Researcher: The target is DNA-directed RNA polymerase from Thermoproteota, and the sequence here may be only one domain of it. Target sequence: MPNMKQYTERDYIDEKLLMAVDKAAEILAEHISEWSDTIDAYWLLRRHEDEVGIPVTYDIVEQAVEKVRKTLESTDHSVSQVKV
The binder is a minibinder of 93 residues. Starting binder sequence: SIPIKEIIRFARENGLPDILLALLEIALREAAALQGKVDTIDLTKRAVIRVIDILDKRFGDKLSDADKYRILKIIAKYGRENNPNFDKNPPPQ

In silico complex, binder last:
């Protein structure tokens, strides 16, 4: 367990980013048929920015897309329409 | 790298009005500056999204979502058609 005296503003920002990426990935997965690339994913997530919790940046979109791709691969689905 | 003037010419040819072209040029130049460039930009997926973010931050109350989407589609199309590295994801700056 990390020492709370060493918890910094950077640590808080990183936690918010990870939470945002997780939520964004959930949204992308729920709408899997509505996007095929990062640009489509970006616009979709932008419309759900209140649920993401922080401004939707390229890094959030990229990480969320990658997370969805990894999840689909780990479940051995034949979905090939998700590209990075 | 792509000259910013060529992106603006393409956007005008695709029907973007002069007011939106002016705002787009400001955003493109700011995005280019973040890449250490002046009159050109490496128009990748990351850069396209960066331009939209800049438009939001600087002109959010002056641009509808429809205008931003139109800009997004136009510059993404140009980048995809004219930058062989469009889909590359370079490390974050």
């Amino acid at each position: 367990m990390p020492n709370m005296k060493q918890y910094t503003e950077r640590d808080y920002i990183d936690e918010k980013l990870l939470m945002a990426v997780d939520k964004a990935a959930e949204i992308l997965a729920e709408h899997i048929s509505e996007w095929s690339d990062t640009i489509d994913a970006y616009w979709l997530l932008r419309r759900h920015e209140d649920e993401v919790g922080i401004p939707v940046t390229y890094d959030i979109v990229e990480q969320a897309v990658e997370k969805v791709r990894k999840t689909l691969e780990s479940t051995d689905h034949s979905v090939s329409q998700v590209k990075v | 790298s792509i000259p910013i003037k060529e992106i603006i010419r393409f956007a005008r040819e695709n029907g973007l009005p002069d007011i939106l072209l002016a705002l787009l040029e400001i955003a493109l130049r700011e995005a280019a500056a973040l890449q250490g460039k002046v009159d050109t930009i490496d128009l990748t997926k990351r850069a396209v999204i960066r331009v939209i973010d800049i438009l939001d931050k600087r002109f959010g109350d002056k641009l509808s979502d429809a205008d931003k989407y139109r800009i997004l589609k136009i510059i993404a199309k140009y980048g995809r058609e004219n930058n062989p590295n469009f889909d590359k994801n370079p490390p974050p700056q």
Every structure and binding outcome discussed here is computed by a predictive model, not measured in a laboratory. The first variant carries one mutation, I49V, on the binder's helix 3. Does the shorter side chain matter?

Modeller: I49V is predicted to be harmless, with binding about level with the parent sequence. I49 packs on the target's I39, Y42 and Y58. V49 keeps both tyrosines but loses I39, and nearby K45 swaps its H-bond to T38 for packing on Y58. Valine is still greasy and branched, which probably explains why so little changes. The parent sequence keeps I49.

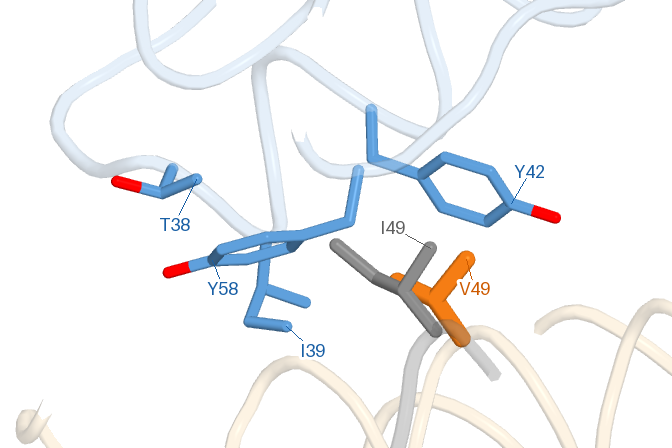
In this close-up of I49V, the old side chain is gray, the new one orange, and the target's T38, I39, Y42 and Y58 are blue. Dashes in these pictures mark polar contacts in a single prediction; the text goes by what most predictions agree on, which may be fewer bonds.

Researcher: The next variant changes three residues along helix 3: K45M, R46W and I49K. What happens when the charges and the greasy residue trade places?

Modeller: The combination is predicted to be harmful. In the parent sequence, K45 H-bonds to T38 and packs on T38 and I39, R46 packs on Y58 and forms a salt bridge with D59, and I49 fills in against I39, Y42 and Y58. The variant's binding pose is too uncertain to say what replaces these contacts. A likely problem is the charged lysine at position 49, where the surroundings are largely greasy and aromatic, but the three mutations are not separated. All three are dropped.

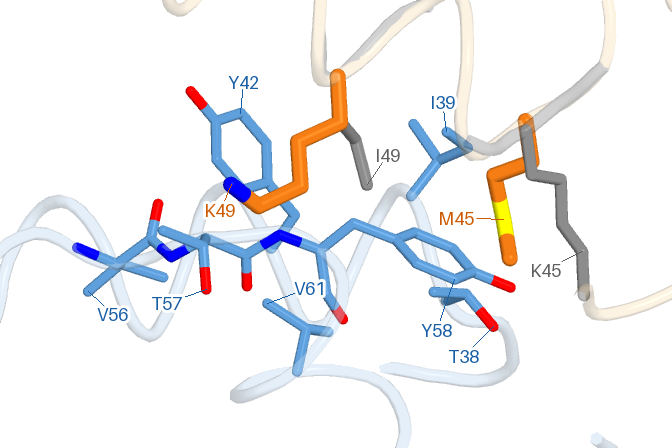
I49K and K45M, with the variant laid onto the earlier design's pose, near target residues T38, I39, Y42, V56, T57, Y58 and V61.

Researcher: Now I52V on helix 3, together with L72Q and A76G on helix 4. These are all reductions in size or greasiness, aren't they?

Modeller: Broadly, yes, and the set is predicted to be harmful. I52 packs on Y42, L72 reaches I39, Y42 and W43, and A76 sits against I39. The model gives no reliable placement for the replacements. Polar glutamine is probably a poor substitute for leucine among those target side chains, though the blame cannot be assigned to one mutation. The parent sequence stays unchanged.

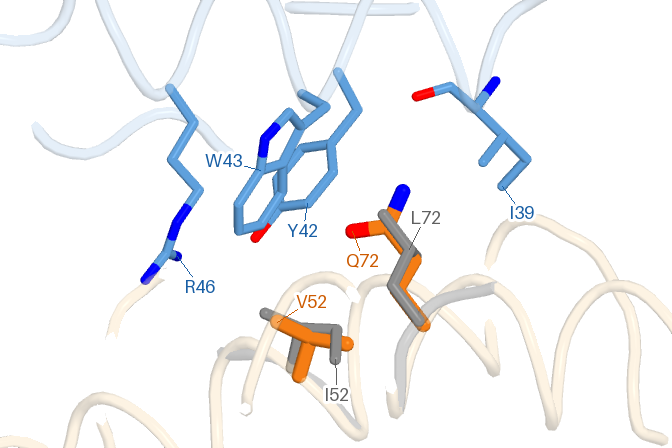
L72Q and I52V, with the variant laid onto the earlier design's pose, beside target residues I39, Y42, W43 and R46.

Researcher: K73N is a single mutation on helix 4. K73 has only slight contact with the target's D40, so is there much to lose?

Modeller: Apparently there is: K73N is predicted to be harmful. The position of N73 is not modelled with confidence, so its own contacts stay unknown. Lysine carries a positive charge near the negative D40, while asparagine is neutral, and losing that attraction may contribute. K73 is retained.

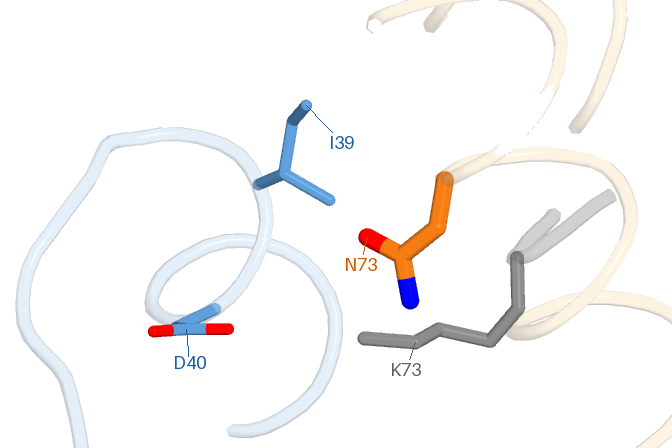
K73N in close-up, with target residues I39 and D40.

Researcher: The following variant combines I49T and D56E on helix 3 with Y69R on helix 4. One of these, D56E, even preserves the charge.

Modeller: Together they are predicted to be harmful. Before the change, I49 packs on I39, Y42 and Y58, D56 makes a salt bridge with the target's R46, and Y69 packs on W43. The new contacts cannot be read from such an uncertain pose. Threonine is more polar than isoleucine, and arginine lacks tyrosine's aromatic ring, so either could weaken the packing; the variant does not tell them apart. None of the three is carried forward.

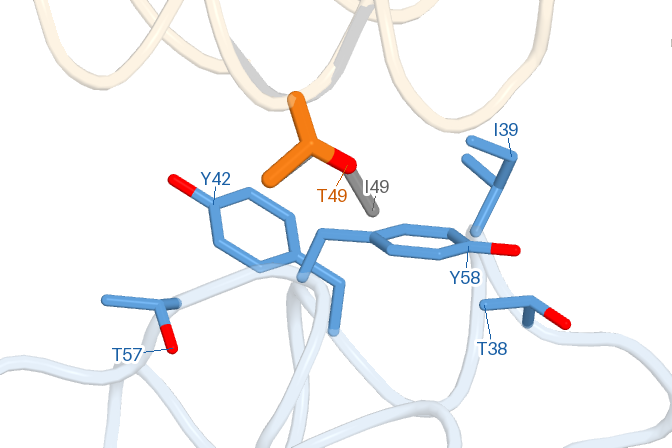
I49T, with the variant laid onto the earlier design's pose, among target residues T38, I39, Y42, T57 and Y58.

Researcher: D53Q is next, alone, on helix 3. D53 has no steady contact with the target. Does a neutral, longer side chain find one?

Modeller: It does, and D53Q is predicted to be helpful. The side chain of Q53 forms an H-bond to the backbone of the target's V56, and K45 now also packs on Y58. The extra length and the amide group plausibly let glutamine make a contact that aspartate lacks. Because this is the only mutation, the predicted gain belongs to it. Q53 joins the parent sequence.

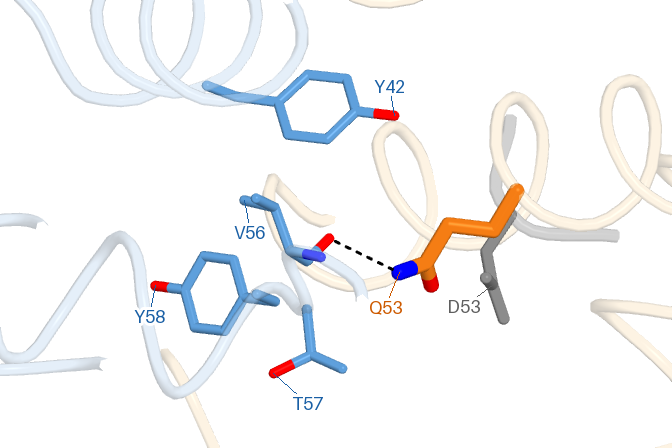
D53Q in close-up, with target residues Y42, V56, T57 and Y58.

Researcher: With Q53 in place, the next variant adds V48S on helix 3, A76P on helix 4 and N89Q in the loop near the binder's end. What do these positions do beforehand?

Modeller: This trio is predicted to be strongly harmful. V48 and A76 both pack on I39, while N89 H-bonds to Y58 and E62 and packs on both. No trustworthy arrangement emerges for the new residues. Proline tends to disrupt the middle of a helix, so A76P is a reasonable suspect, but the other two mutations remain possible contributors. The parent sequence keeps V48, A76 and N89.

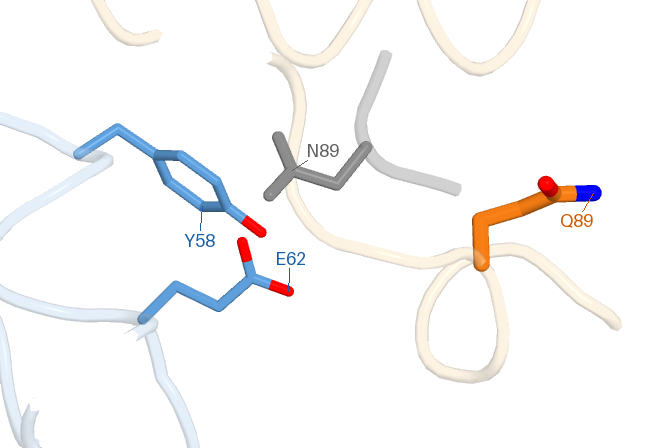
N89Q, with the variant laid onto the earlier design's pose, facing target residues Y58 and E62.

Researcher: Consider larger side chains instead: L72W and A76R on helix 4, with I52L on helix 3.

Modeller: Those are predicted to be strongly harmful as a group. I52 packs on Y42, L72 touches I39, Y42 and W43, and A76 rests on I39. The replacements have no confidently modelled contacts. Tryptophan and arginine are much bigger than leucine and alanine, so crowding is a plausible cause, not an established one. All three mutations are left out.

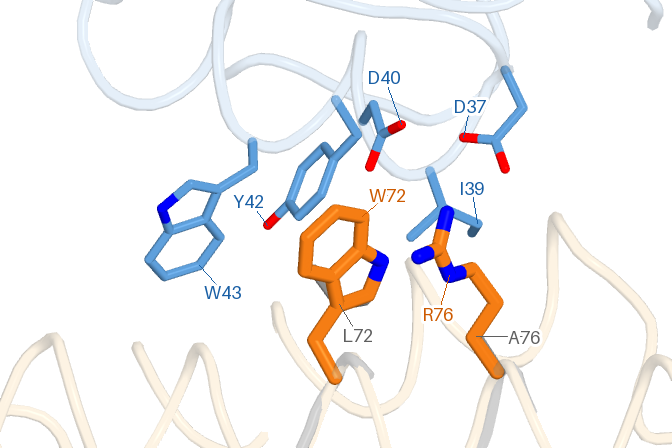
L72W and A76R, with the variant laid onto the earlier design's pose, near target residues D37, I39, D40, Y42 and W43.

Researcher: Another triple: D42E in the loop before helix 3, K45P near the start of that helix, and I49V again. Proline in a helix sounds risky.

Modeller: Even so, the combination is predicted to be helpful. K45 H-bonds to T38 and packs on T38, I39 and Y58; P45 keeps only the Y58 packing. V49 retains Y42 and Y58 but gives up I39. Position 42 has no steady target contact before or after. Elsewhere, the binder's R46 gains a salt bridge with E62, while D87 comes close to D37, which carries the same charge. Proline is usually better tolerated near a helix's start than in its middle, which may be why K45P is acceptable. The gain cannot be credited to any one mutation, but E42, P45 and V49 all enter the parent sequence.

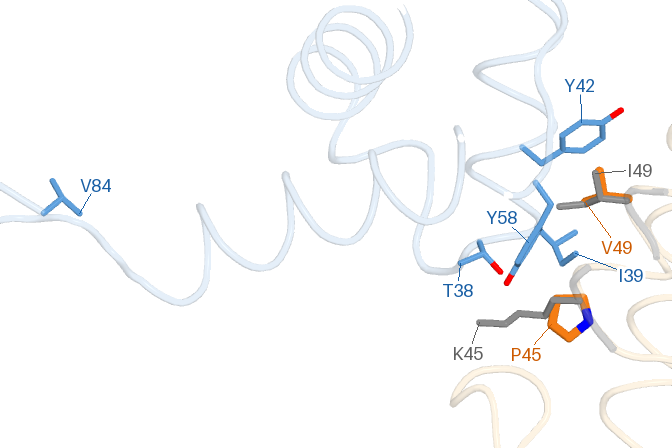
K45P and I49V in close-up, with target residues T38, I39, Y42, Y58 and V84.

Researcher: From there, a variant reverses position 49 with V49I and adds I52D on helix 3 and K77A on helix 4. Could an acid at 52 use the target's R46?

Modeller: It does form that salt bridge, yet the variant is predicted to be harmful. D52 also H-bonds to Y42 and still packs on it. I49 touches the same two tyrosines as V49, and position 77 has no steady target contact either way. Meanwhile, P45 loses its packing on Y58 and the binder's R46 loses its salt bridge with E62. One inference is that new polar contacts do not repay the loss of a greasy side chain at 52, but the mutations are not isolated. The parent sequence keeps V49, I52 and K77.

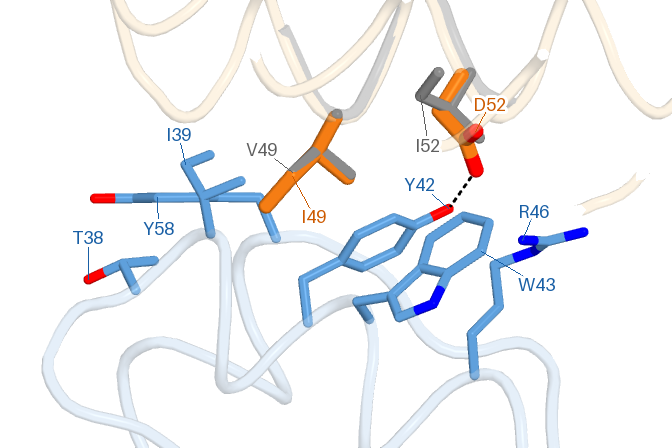
V49I and I52D in close-up, with target residues T38, I39, Y42, W43, R46 and Y58.

Researcher: E6D is a lone mutation on helix 1. It shortens an acidic side chain without changing its charge.

Modeller: E6D is predicted to be harmless, with no clear shift either way. Neither E6 nor D6 has a steady contact with the target, and the charge is the same, so a small effect makes sense. The parent sequence still has E6.

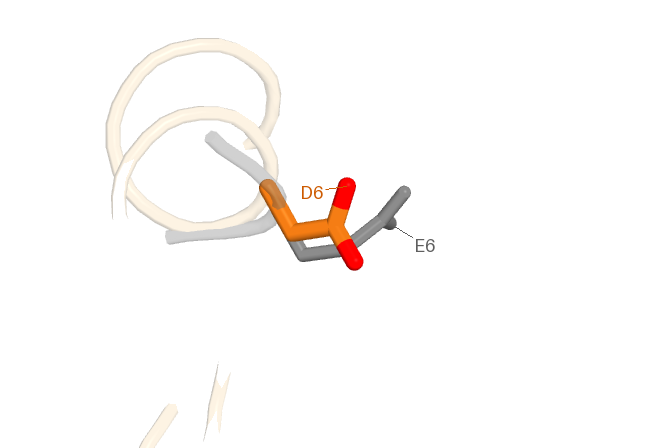
E6D in close-up, where no target residue is close enough to be drawn.

Researcher: V49I returns in the next variant, now with D56S on helix 3 and K68E on helix 4. That removes one acid and introduces another.

Modeller: This exchange is predicted to be helpful. D56 has a salt bridge with the target's R46, whereas S56 makes only marginal contact there. K68 packs on W43 but places its positive charge near R46; E68 keeps the W43 packing and forms a salt bridge with R46. I49 and V49 contact the same tyrosines, Y42 and Y58. There are losses too: D65 gives up its salt bridge with the target's R46, and the binder's R46 gives up its own with E62. Turning a repulsion into an attraction at 68 is a likely benefit, though the variant does not isolate it. I49, S56 and E68 become part of the parent sequence.

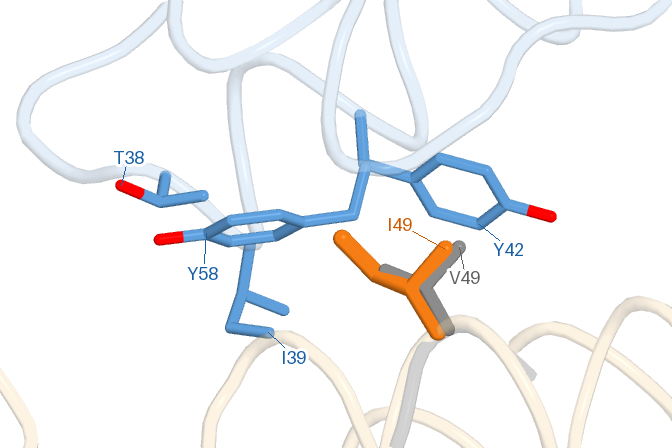
V49I in close-up, with target residues T38, I39, Y42 and Y58.

Researcher: Now D65A on helix 4, with F86R and D87S in the loop that follows. D87 sits near the like-charged D37, so is removing its charge useful?

Modeller: Not in this combination, which is predicted to be strongly harmful. F86 packs on I39, but R86 has no steady contact with the target. S87 also has none, so the like-charge approach to D37 disappears without rescuing the variant. D65 has only light contact with W43 and R46, and A65 keeps just the W43 part. I49 gains packing on I39. Losing the greasy, aromatic F86 is a plausible cost, but its share is unknown. D65, F86 and D87 remain.

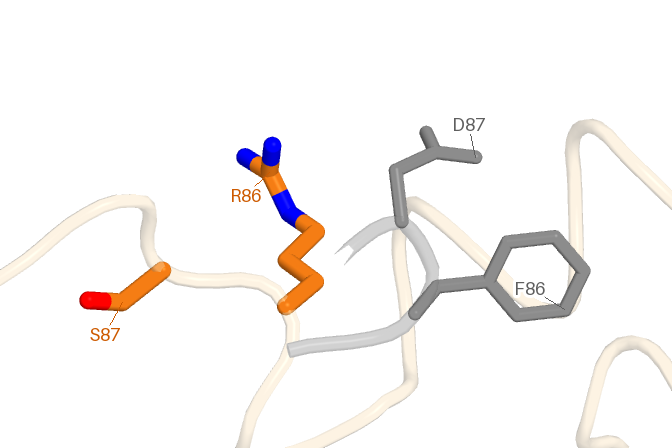
F86R and D87S, with the old binder laid onto the new pose and no target residue close enough to be drawn.

Researcher: What about S56G on helix 3 with D65N and Y69L on helix 4?

Modeller: They are jointly predicted to be strongly harmful. Y69 packs on W43, while S56 and D65 make only light contacts, S56 with the target's R46 and D65 with both W43 and R46. The model is unsure where the new side chains settle. Leucine is greasy but not aromatic, so it may be a weaker partner for W43; glycine's flexibility within a helix is another possible problem. The parent sequence is unaltered.

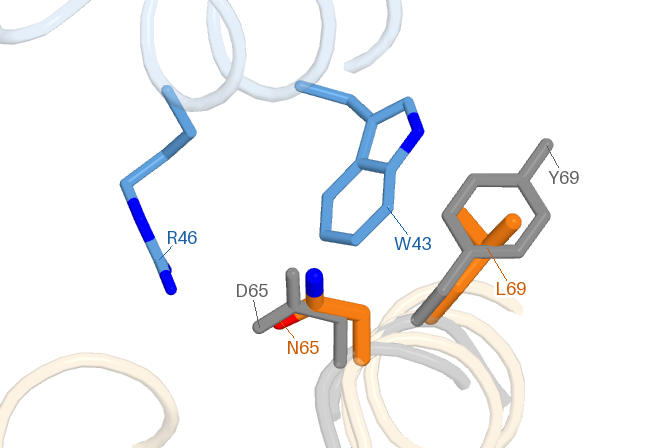
Y69L and D65N in close-up, with target residues W43 and R46.

Researcher: P45K puts the original lysine back, this time as the only mutation. Does the T38 contact return as well?

Modeller: The contact returns, but P45K is predicted to be strongly harmful. K45 H-bonds to T38 and packs on Y58, where P45 only grazes T38, I39 and Y58. At the same time, F86 loses its packing on I39. That loss may matter, yet the contacts alone do not account for such a large predicted drop. In this background proline is clearly favored over lysine, so P45 stays.

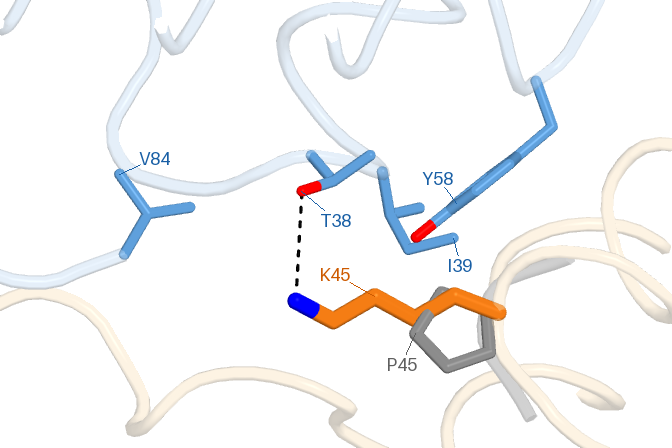
P45K in close-up, with target residues T38, I39, Y58 and V84.

Researcher: Y69W swaps one aromatic residue for another on helix 4. Does W43 accept the larger ring system?

Modeller: Y69W is predicted to be strongly harmful, even though W69 still packs on W43. The listed contacts do not explain the result. Tryptophan is bulkier, so a poorer fit is possible, but that is only an inference. With no other mutation present, the predicted loss does belong to this swap. Y69 is kept.

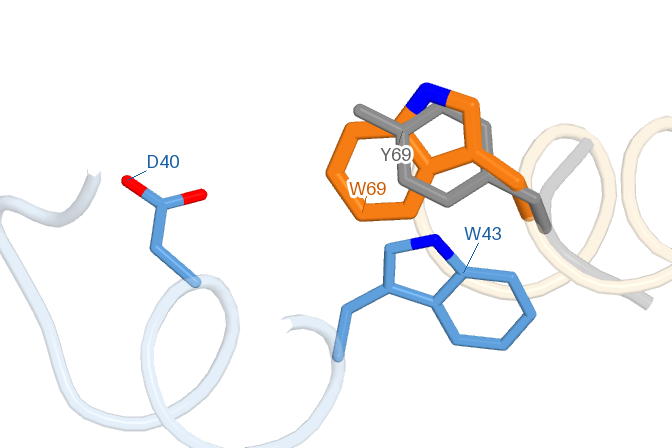
Y69W in close-up, with target residues D40 and W43.

Researcher: Two phenylalanines arrive together in P45F and D87F, alongside L72V on helix 4. Is more greasy surface an advantage?

Modeller: Not here: the set is predicted to be strongly harmful. P45 makes light contact with T38, I39 and Y58, L72 packs on I39, Y42 and W43, and D87 lies near D37 with a matching charge. Their replacements lack a dependable pose. Valine is shorter than leucine and may fill the space less well, while the phenylalanines may be too bulky. Which of these dominates is unresolved, and none is carried forward.

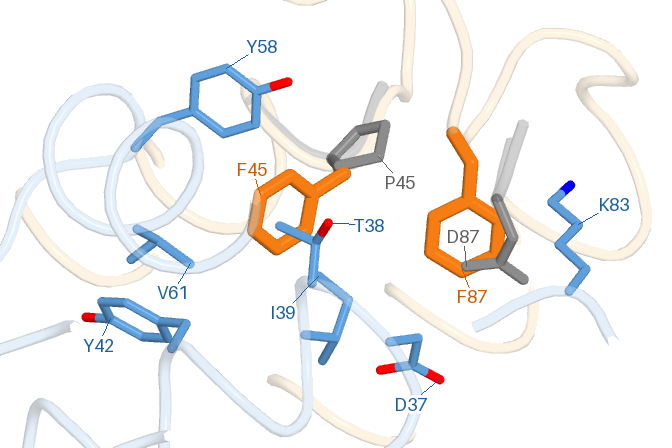
P45F and D87F, with the variant laid onto the earlier design's pose, near target residues D37, T38, I39, Y42, Y58, V61 and K83.

Researcher: Y69R reappears, joined by P90L and P91A in the binder's tail. Can new tail contacts compensate for losing the tyrosine?

Modeller: The combination is predicted to be strongly harmful, despite some new contacts. R69 still packs on W43, L90 makes slight contact with V65, A91 packs on S36, and I49 gains I39. P90 has no steady target contact beforehand, and P91 only brushes R69 on the target. Arginine lacks an aromatic ring, which may make it a poorer match for W43, but the tail mutations could also contribute. Y69, P90 and P91 stay.

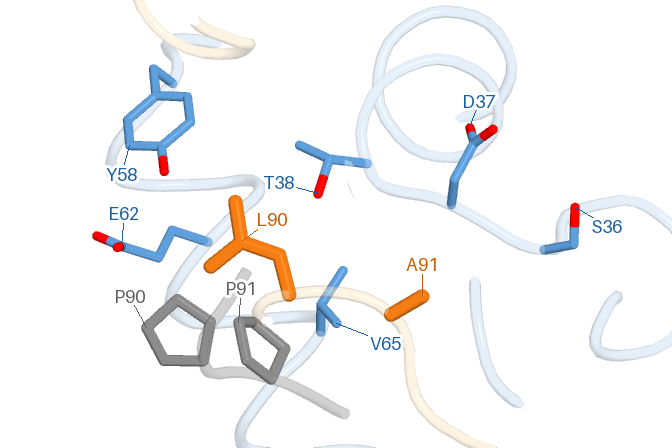
P91A and P90L, with the old binder laid onto the new pose, near target residues S36, D37, T38, Y58, E62 and V65.

Researcher: Which sequence is the overall best, then, and how does it differ from the start?

Modeller: It is the parent sequence carrying D42E, K45P, D53Q, D56S and K68E, with I49 back to its original identity. Its binding is predicted to be far better than the starting design's, and its modelled interface is confident. Final binder sequence: SIPIKEIIRFARENGLPDILLALLEIALREAAALQGKVDTIELTPRAVIRVIQILSKRFGDKLSDADEYRILKIIAKYGRENNPNFDKNPPPQ

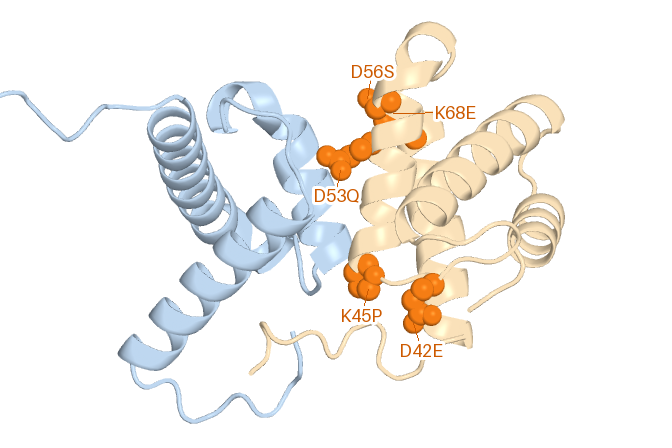
The whole final complex, with the target pale blue, the binder pale orange, and the side chains that differ from the start shown as orange spheres.

Researcher: What does this target want from a binder?

Modeller: The predictions favor a greasy core from helices 3 and 4, framed by well-placed charges. V48, I49, I52, L72 and A76 cover the target's I39, Y42 and W43, with I49 also reaching Y58 and F86 adding to I39. Position 49 accepts isoleucine or valine; lysine and threonine there appear only in harmful combinations. At 52, 72 and 76, every tested replacement belongs to a harmful group, so keeping isoleucine, leucine and small alanine is the cautious choice, not a proven rule for each site.

Y69 deserves particular care opposite W43: tryptophan alone is predicted to be strongly harmful, and arginine and leucine fare badly in combinations. Q53 is the clearest single gain, through its H-bond to the backbone of V56. P45 is favored over lysine in the later background.

For charge, the predictions favor acidic E68 facing the target's R46, although its gain comes alongside other mutations. Basic side chains suit the acidic patches: K73 near D40, R46 near D59, and R80 near D37. Only K73 among these is tested alone, and neutral asparagine is predicted to be harmful there. Avoid polar or oversized replacements in the greasy core, and do not assume that one more contact means better binding: D52 and K45 both gain polar contacts in variants predicted to be worse.